Side-chain changes in a nanobody against a DUF4440 protein

The target is a DUF4440 domain-containing protein from Actinomycetes.

Target sequence: MTTDIERLRRSFEQAELNADTGALQTLLADDFRSIGDQGYLLSKAQWIGKFADFAYLSLDSSDVEVCGYEHAAIVRYVQHSRSTWRGQRMAATTRVSQTWVEQAGGWRLAGIQFSTLDPAEVAG

Starting nanobody, numbered sequentially rather than by an antibody scheme: QVQLQESGGGLVQAGGSLRLSCAASGTSISRNNMGWYRQAPGKQREWVAGISREGFTSYADFVKGRFTISRDNAKNTVFLQMNSLKPEDTAVYYCNRIPSPYDLEPGPWGKGTQVTVSS

Structure prediction before any mutation:
Amino acid sequence: MTTDIERLRRSFEQAELNADTGALQTLLADDFRSIGDQGYLLSKAQWIGKFADFAYLSLDSSDVEVCGYEHAAIVRYVQHSRSTWRGQRMAATTRVSQTWVEQAGGWRLAGIQFSTLDPAEVAG
Amino acid sequence: QVQLQESGGGLVQAGGSLRLSCAASGTSISRNNMGWYRQAPGKQREWVAGISREGFTSYADFVKGRFTISRDNAKNTVFLQMNSLKPEDTAVYYCNRIPSPYDLEPGPWGKGTQVTVSS
Repeated sequence: MTTDIERLRRSFEQAELNADTGALQTLLADDFRSIGDQGYLLSKAQWIGKFADFAYLSLDSSDVEVCGYEHAAIVRYVQHSRSTWRGQRMAATTRVSQTWVEQAGGWRLAGIQFSTLDPAEVAG
Repeated sequence: QVQLQESGGGLVQAGGSLRLSCAASGTSISRNNMGWYRQAPGKQREWVAGISREGFTSYADFVKGRFTISRDNAKNTVFLQMNSLKPEDTAVYYCNRIPSPYDLEPGPWGKGTQVTVSS
């Protein structure tokens, strides 16, 4: 289970890096929601739709922790991202929490939440 | 609510310089990626420069090398130093937060500040 969930986390990360909206449709639960580092709540459709104007340049994840339950898993990690939005470059360092749930057709990402880290905390 | 007040625009001759300021209230800019945008008459608003909360800067190809974005978190203010100005830089300039990868569109726009560059 822990190995399978880490593989799914990596698949999600690769789907985002490649703007693979087909893979994201499969990985995300129908009722998926995200909470961004500024507190905005996005639906599955909104999360996938952002790739029309947005691209990741790199995603570097560290300190990955998988906590397994019978039909759910919580994944936590620190992520450094570099990205573009309509030509402008951005970088962010966040602590991330993912909630995976086991459904009849397999595991799905039900939620993801981002909290911004100060650079000093990340460097420590 | 977030409110943004742009200032520092004016009329300058080509080759001249201006320093734009953006004073924010209703939020701390230290928690936001911030950017400058501009809109010339009859054109869509376009991104000019950005500065992340971590201090990384980026610039549109048409202004790279001439403009410098900076921030003063203690004054809750973002700046745009514009050097070697060209008539093509004539526009209303706006600041706003840059959407993060995890959130959507920028907040409400301020009134902007007019920059006019004569030849």

All structures and binding changes here are computed predictions, not laboratory measurements.

Problem 1. The starting nanobody is the first parent. What does p.Leu104Trp do in its CDR3 loop?

Solution. Predicted affinity is about the same, so the parent stays. Leucine rests against target Leu42, whereas the larger tryptophan lies against target Lys50. The pose shifts, and binder Trp47 and Ile98 lose their packing with target Gln88.

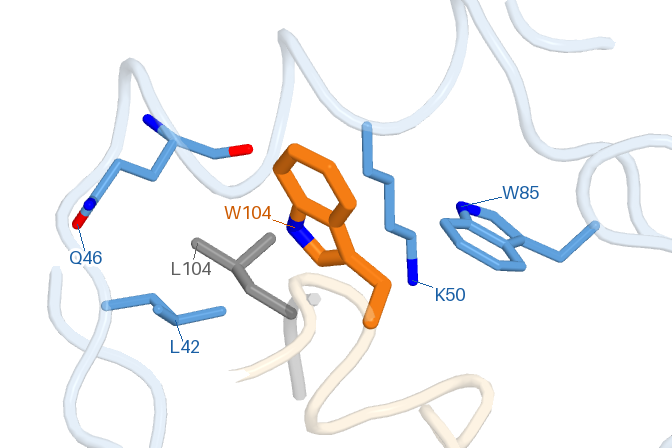
The change p.Leu104Trp, with the old side chain gray, the new one orange, and target Leu42, Gln46, Lys50 and Trp85 blue. Only one of the repeated predictions is pictured each time, with dashes for its possible hydrogen bonds; a bond that most other predictions lack is treated as absent in the text.

Problem 2. How does p.Arg31Thr + p.Asn32Tyr, in CDR1, compare with the parent?

Solution. It ranks about level and is not kept. Position 31 only grazes target Gln38 with either side chain. Position 32 trades a hydrogen bond to that glutamine for packing against it, plausibly an even exchange.

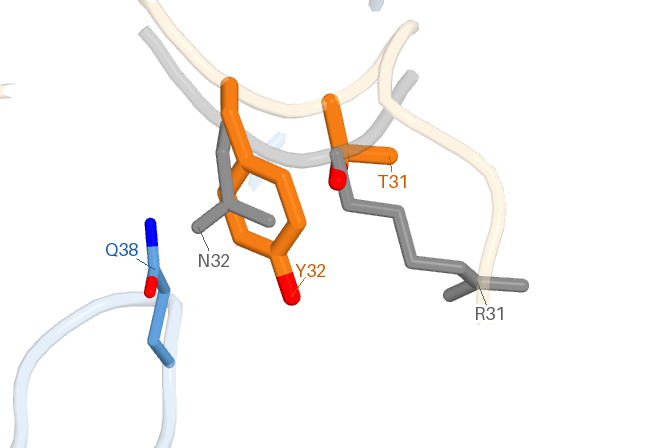
The changes p.Arg31Thr + p.Asn32Tyr beside target Gln38.

Problem 3. What follows from placing a negative charge in CDR2 with p.Ser58Asp?

Solution. The predicted effect is neutral, and the parent stays. Serine touches target Arg89 and hydrogen-bonds to its backbone, while aspartate finds no steady partner. New contacts elsewhere, including those of binder Arg97 and Glu105 with target Tyr40, may offset the loss.

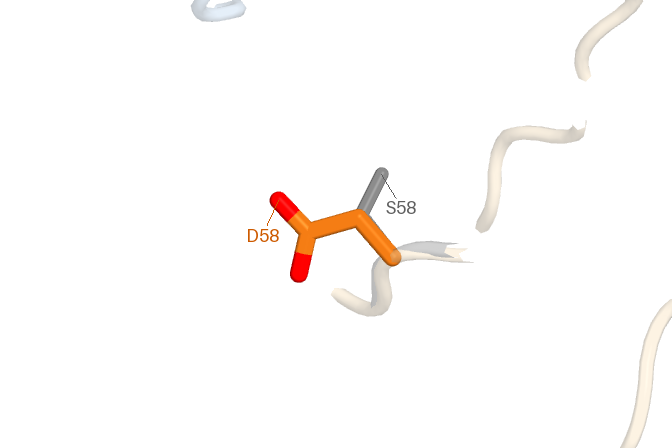
The change p.Ser58Asp, with the old binder laid onto the new pose and no target residue close enough to draw.

Problem 4. How does p.Arg31Asn + p.Ser100Thr, spanning CDR1 and CDR3, fare?

Solution. It is predicted to improve binding and becomes the parent. Position 31 still only brushes target Gln38. Position 100 gives up a hydrogen bond to target Asp37 and sits lightly against target Phe54 and Met90. Binder Trp47 and Ile98 gain contact with target Trp85, while binder Arg53 leaves target Thr116. The added nonpolar packing may help, but neither change can be credited alone.

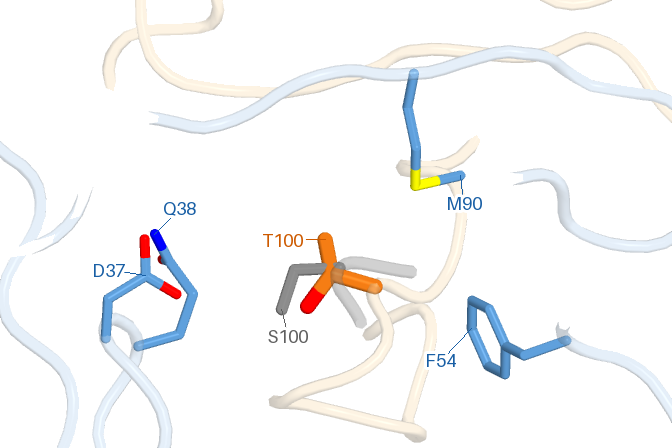
The change p.Ser100Thr among target Asp37, Gln38, Phe54 and Met90.

Problem 5. What happens when p.Glu54Ser shortens a CDR2 side chain and removes its charge?

Solution. Predicted affinity decreases, so Glu54 stays. In this parent the glutamate leans on target Ala91, whereas serine makes no lasting contact. The pose shifts, and binder Trp47 and Ile98 lose target Trp85, suggesting that the longer side chain helps hold the nanobody's orientation.

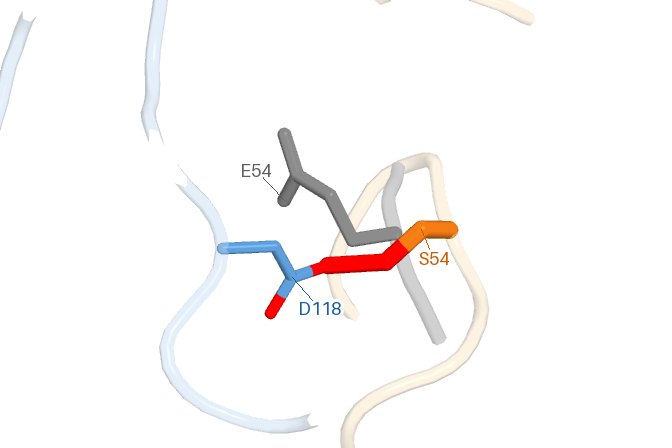
The change p.Glu54Ser near target Asp118, with the old binder laid onto the new pose.

Problem 6. What is the effect of removing a CDR2 hydroxyl with p.Ser58Ala?

Solution. The change is expected to enhance affinity and is carried forward. Alanine keeps the contact with target Gln88 but loses the hydrogen bond that serine makes, in this parent, to the backbone of target Gly87. No new contact explains the gain. Perhaps a small nonpolar group costs less to remove from water than serine or aspartate does.

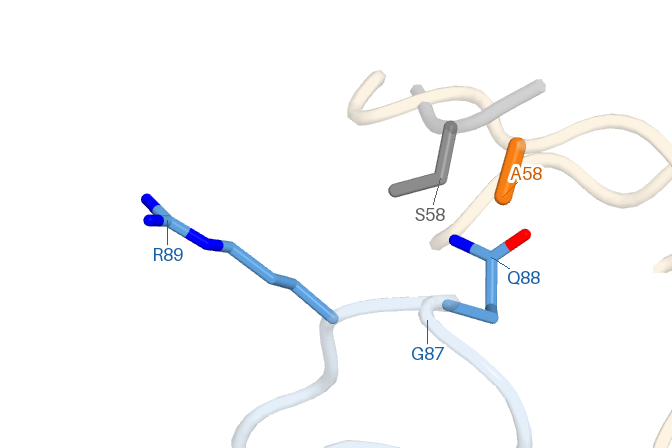
The change p.Ser58Ala beside target Gly87, Gln88 and Arg89.

Problem 7. How does p.Ile98Leu, which moves a side-chain branch in CDR3, rank?

Solution. It ranks higher and becomes the parent. Leucine stays against target Gln88 but drops isoleucine's contact with target Trp85. The backbone of binder Ala58 gains a hydrogen bond to target Gln88, and binder Tyr102 and Glu105 meet target Thr94 and Tyr40, respectively. The new shape may let other residues settle better.

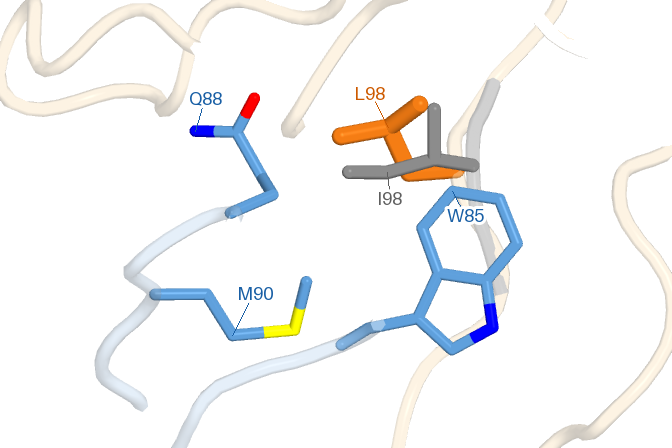
The change p.Ile98Leu with target Trp85, Gln88 and Met90.

Problem 8. What does removing an aromatic ring from CDR2 with p.Phe56Leu do?

Solution. Predicted binding is essentially unchanged, and Phe56 stays. Packing against target Arg89 disappears, but the hydrogen bond from this position's backbone to target Gln88 survives. The ring therefore seems to add little over leucine.

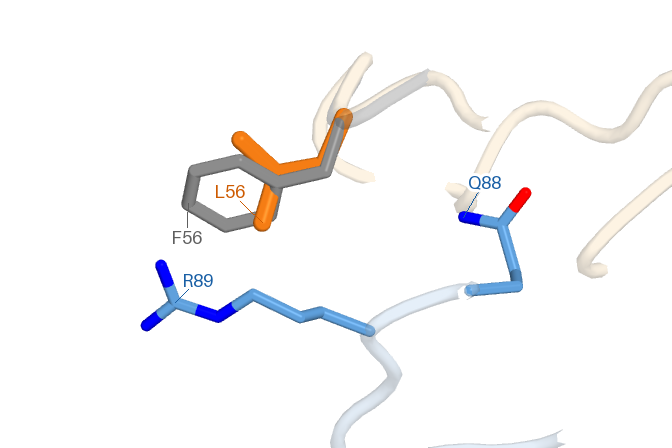
The change p.Phe56Leu beside target Gln88 and Arg89.

Problem 9. How does the CDR3 variant p.Tyr102His + p.Glu105Asp compare?

Solution. It ranks alongside the parent and is not adopted. Histidine keeps contact with target Phe114 but loses tyrosine's hydrogen bond to target Ser81 and its packing with target Ala92 and Thr94. The shorter Asp105 scarcely reaches target Tyr40. Taken together, the lost contacts appear dispensable.

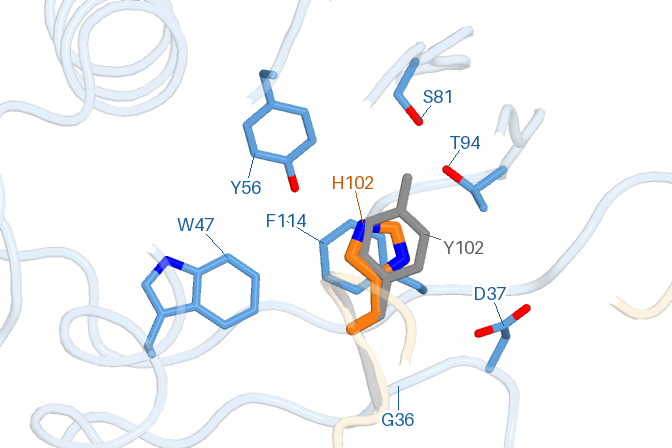
The change p.Tyr102His among target residues including Ser81, Thr94 and Phe114.

Problem 10. What is predicted for p.Pro101Gln in CDR3?

Solution. The predicted effect is negative, so proline stays. Both residues contact target Phe54 and Tyr56, but the backbone hydrogen bond to target Lys50 is lost. Glutamine bonds to target Ser81 in place of binder Tyr102, and binder Pro99 and Asp103 each lose some packing. Proline restricts backbone motion and may hold the loop in a shape that suits this aromatic surface.

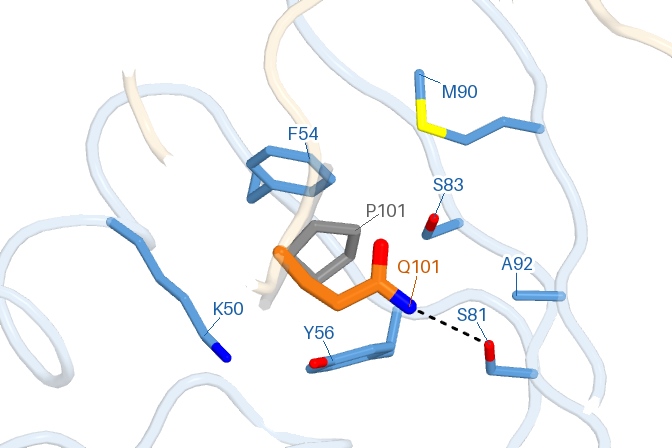
The change p.Pro101Gln among target residues including Lys50, Phe54, Tyr56 and Ser81.

Problem 11. What comes of p.Ser52Arg + p.Asp103Glu, in CDR2 and CDR3?

Solution. The pair is expected to reduce affinity greatly and is discarded. Glu103 keeps aspartate's hydrogen bonds to the backbone of target Asp37, Gln38 and Tyr40, and even adds others. Position 52 moves its faint contact from target Gln88, Arg89 and Met90 to target Thr116. The pose shifts, separating binder Phe56 from target Gln88 and Arg89, and binder Trp47 from target Trp85. Either longer side chain could be responsible.

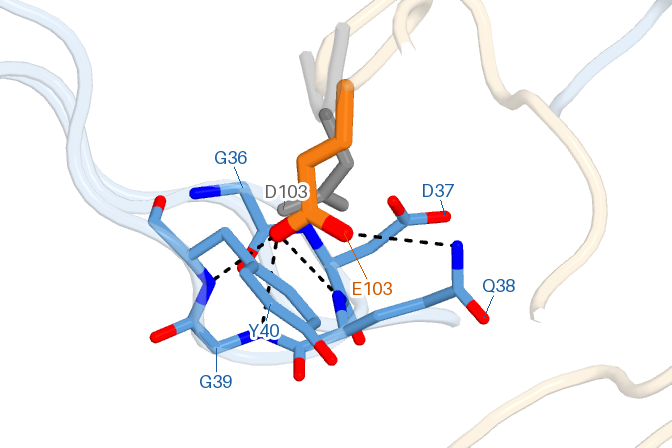
The change p.Asp103Glu along target Gly36 through Tyr40.

Problem 12. What does removing a positive charge from CDR3 with p.Arg97Gln do?

Solution. Predicted affinity holds steady, and the parent stays. Arginine lies against target Gln38 and hydrogen-bonds to it, while glutamine hardly reaches it. A new bond from binder Asp103 to the backbone of target Gly39 may compensate.

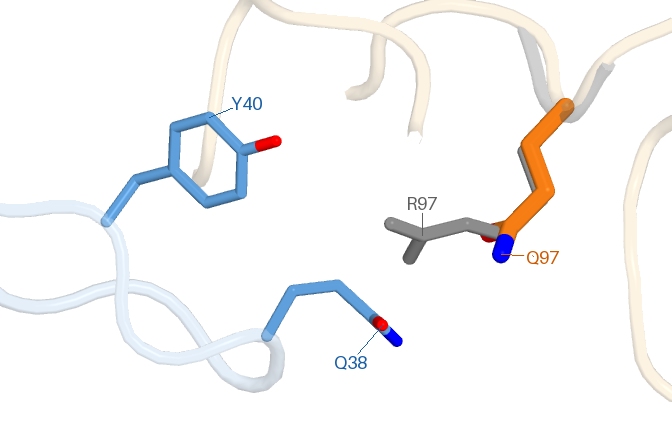
The change p.Arg97Gln near target Gln38 and Tyr40.

Problem 13. How does an aromatic ring fare in CDR1 with p.Asn33Tyr?

Solution. It is predicted to impair binding severely, so Asn33 stays. Asparagine only skims target Met90, whereas tyrosine presses against it and bonds to the backbone of target Ala91. However, binder Ala58 loses its bond to target Gln88, and binder Arg97 and Glu105 lose packing with target Gln38 and Tyr40. The bulk may disturb the wider fit, though the contacts do not fully explain so large a drop.

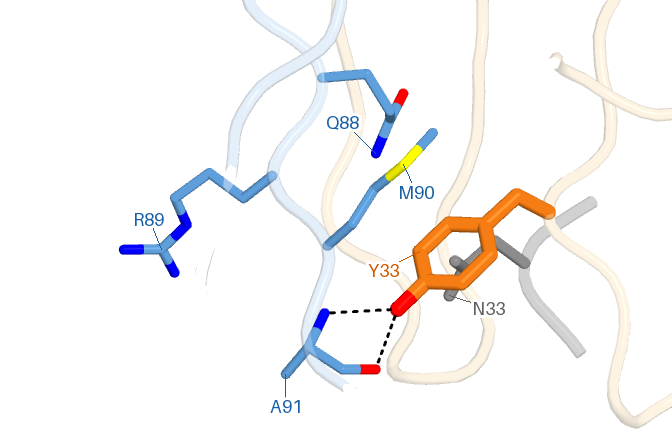
The change p.Asn33Tyr beside target Gln88, Arg89, Met90 and Ala91.

Problem 14. What happens when p.Tyr102Met replaces a CDR3 ring with a flexible chain?

Solution. The variant ranks about the same and is not kept. Methionine loses the bond to target Ser81 and the contact with target Ala92, but still covers target Thr94 and Phe114 and also meets target Asp37. Neither the ring nor its hydroxyl seems essential.

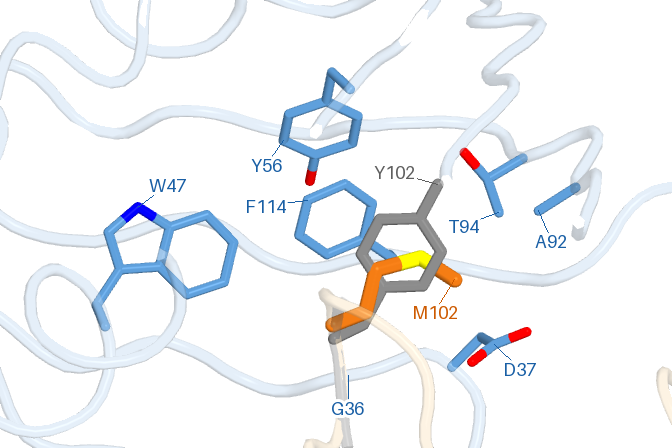
The change p.Tyr102Met among target residues including Asp37, Ala92, Thr94 and Phe114.

Problem 15. What does p.Tyr102Gly do at the same position?

Solution. It ranks lower, and tyrosine stays. Glycine forms a backbone-to-backbone hydrogen bond with target Gly36 but has no side chain to pack, and binder Pro99 and Leu104 lose target Phe54. Tyrosine, histidine and methionine all reach target Phe114, so filling this space probably matters. Glycine may also loosen the loop.

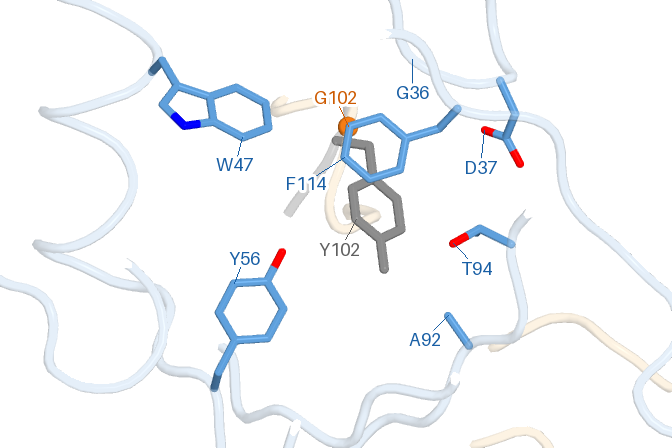
The change p.Tyr102Gly among target residues including Gly36, Thr94 and Phe114.

Problem 16. How does the CDR3 isomer swap p.Leu104Ile fare?

Solution. The predicted effect is neutral, so leucine stays. Isoleucine retains target Leu42, Lys50 and Phe54 and loses only target Gln46. Along with the earlier tryptophan variant, this suggests that the site accepts several hydrophobic shapes.

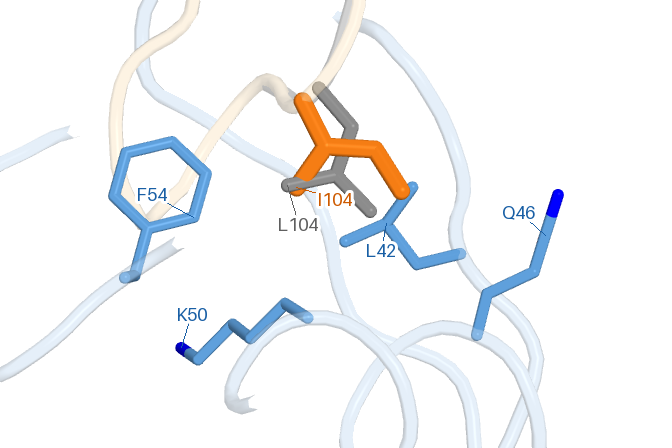
The change p.Leu104Ile with target Leu42, Gln46, Lys50 and Phe54.

Problem 17. What follows when p.Arg53Ile makes a charged CDR2 position nonpolar?

Solution. Predicted affinity increases, and the change is kept. Arginine only grazes target Pro119, whereas isoleucine sits against target Ala91. Binder Asn33 now meets target Met90 and bonds to the target Ala91 backbone, and binder Glu54 forms a salt bridge with target Arg82. Binder Tyr102 loses target Ser81 and Ala92. A compact nonpolar residue probably suits this strand better than a loosely held charge.

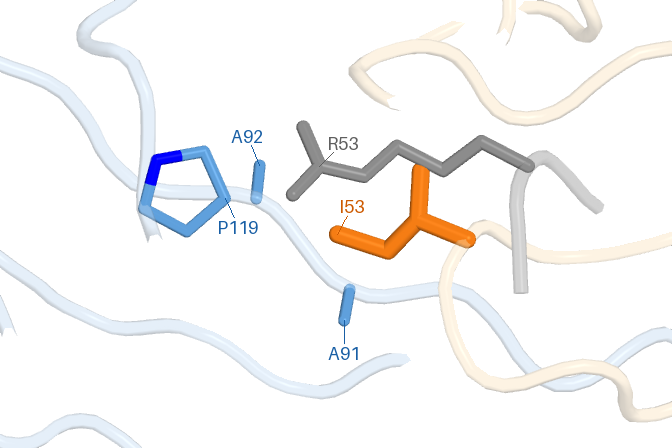
The change p.Arg53Ile near target Ala91, Ala92 and Pro119.

The best design overall carries p.Arg31Asn + p.Arg53Ile + p.Ser58Ala + p.Ile98Leu + p.Ser100Thr. It ranks far higher than the starting nanobody, and its interface is predicted with confidence.

Final sequence: QVQLQESGGGLVQAGGSLRLSCAASGTSISNNNMGWYRQAPGKQREWVAGISIEGFTAYADFVKGRFTISRDNAKNTVFLQMNSLKPEDTAVYYCNRLPTPYDLEPGPWGKGTQVTVSS

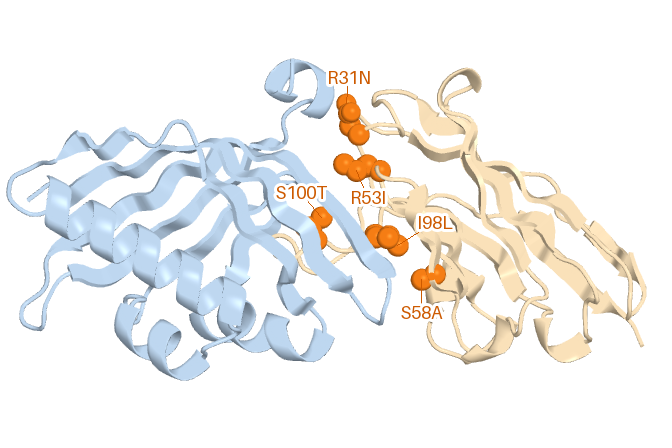
The whole final complex, with the target pale blue, the binder pale orange and the side chains that differ from the start as orange spheres.

Against this target, the predictions favor a largely nonpolar CDR3 with a polar anchor. Binder Leu98 and Pro99 together cover target Gln88, Met90, Trp85 and Phe54, and a rigid Pro101 meets target Phe54 and Tyr56. Binder position 102 calls for a side chain large enough to reach target Phe114, while position 104 accepts various hydrophobic residues. Binder Asp103 appears to be the anchor, bonding to the backbone of target Asp37, Gln38 and Tyr40, though it is never changed alone.

Outside CDR3, the predictions favor a modestly sized Asn33, a nonpolar Ile53, a Glu54 that reaches target Ala91 and Arg82, and a small Ala58. Backbone groups of CDR2 hold target Gln88, and the binder's framework Trp47 rests against target Trp85.

They disfavor tyrosine at binder position 33, serine at 54, glutamine at 101, glycine at 102, and Arg52 combined with Glu103. Several of these variants add a local hydrogen bond and still rank lower, so the predictions favor preserving the fit of the whole interface over gaining any single bond.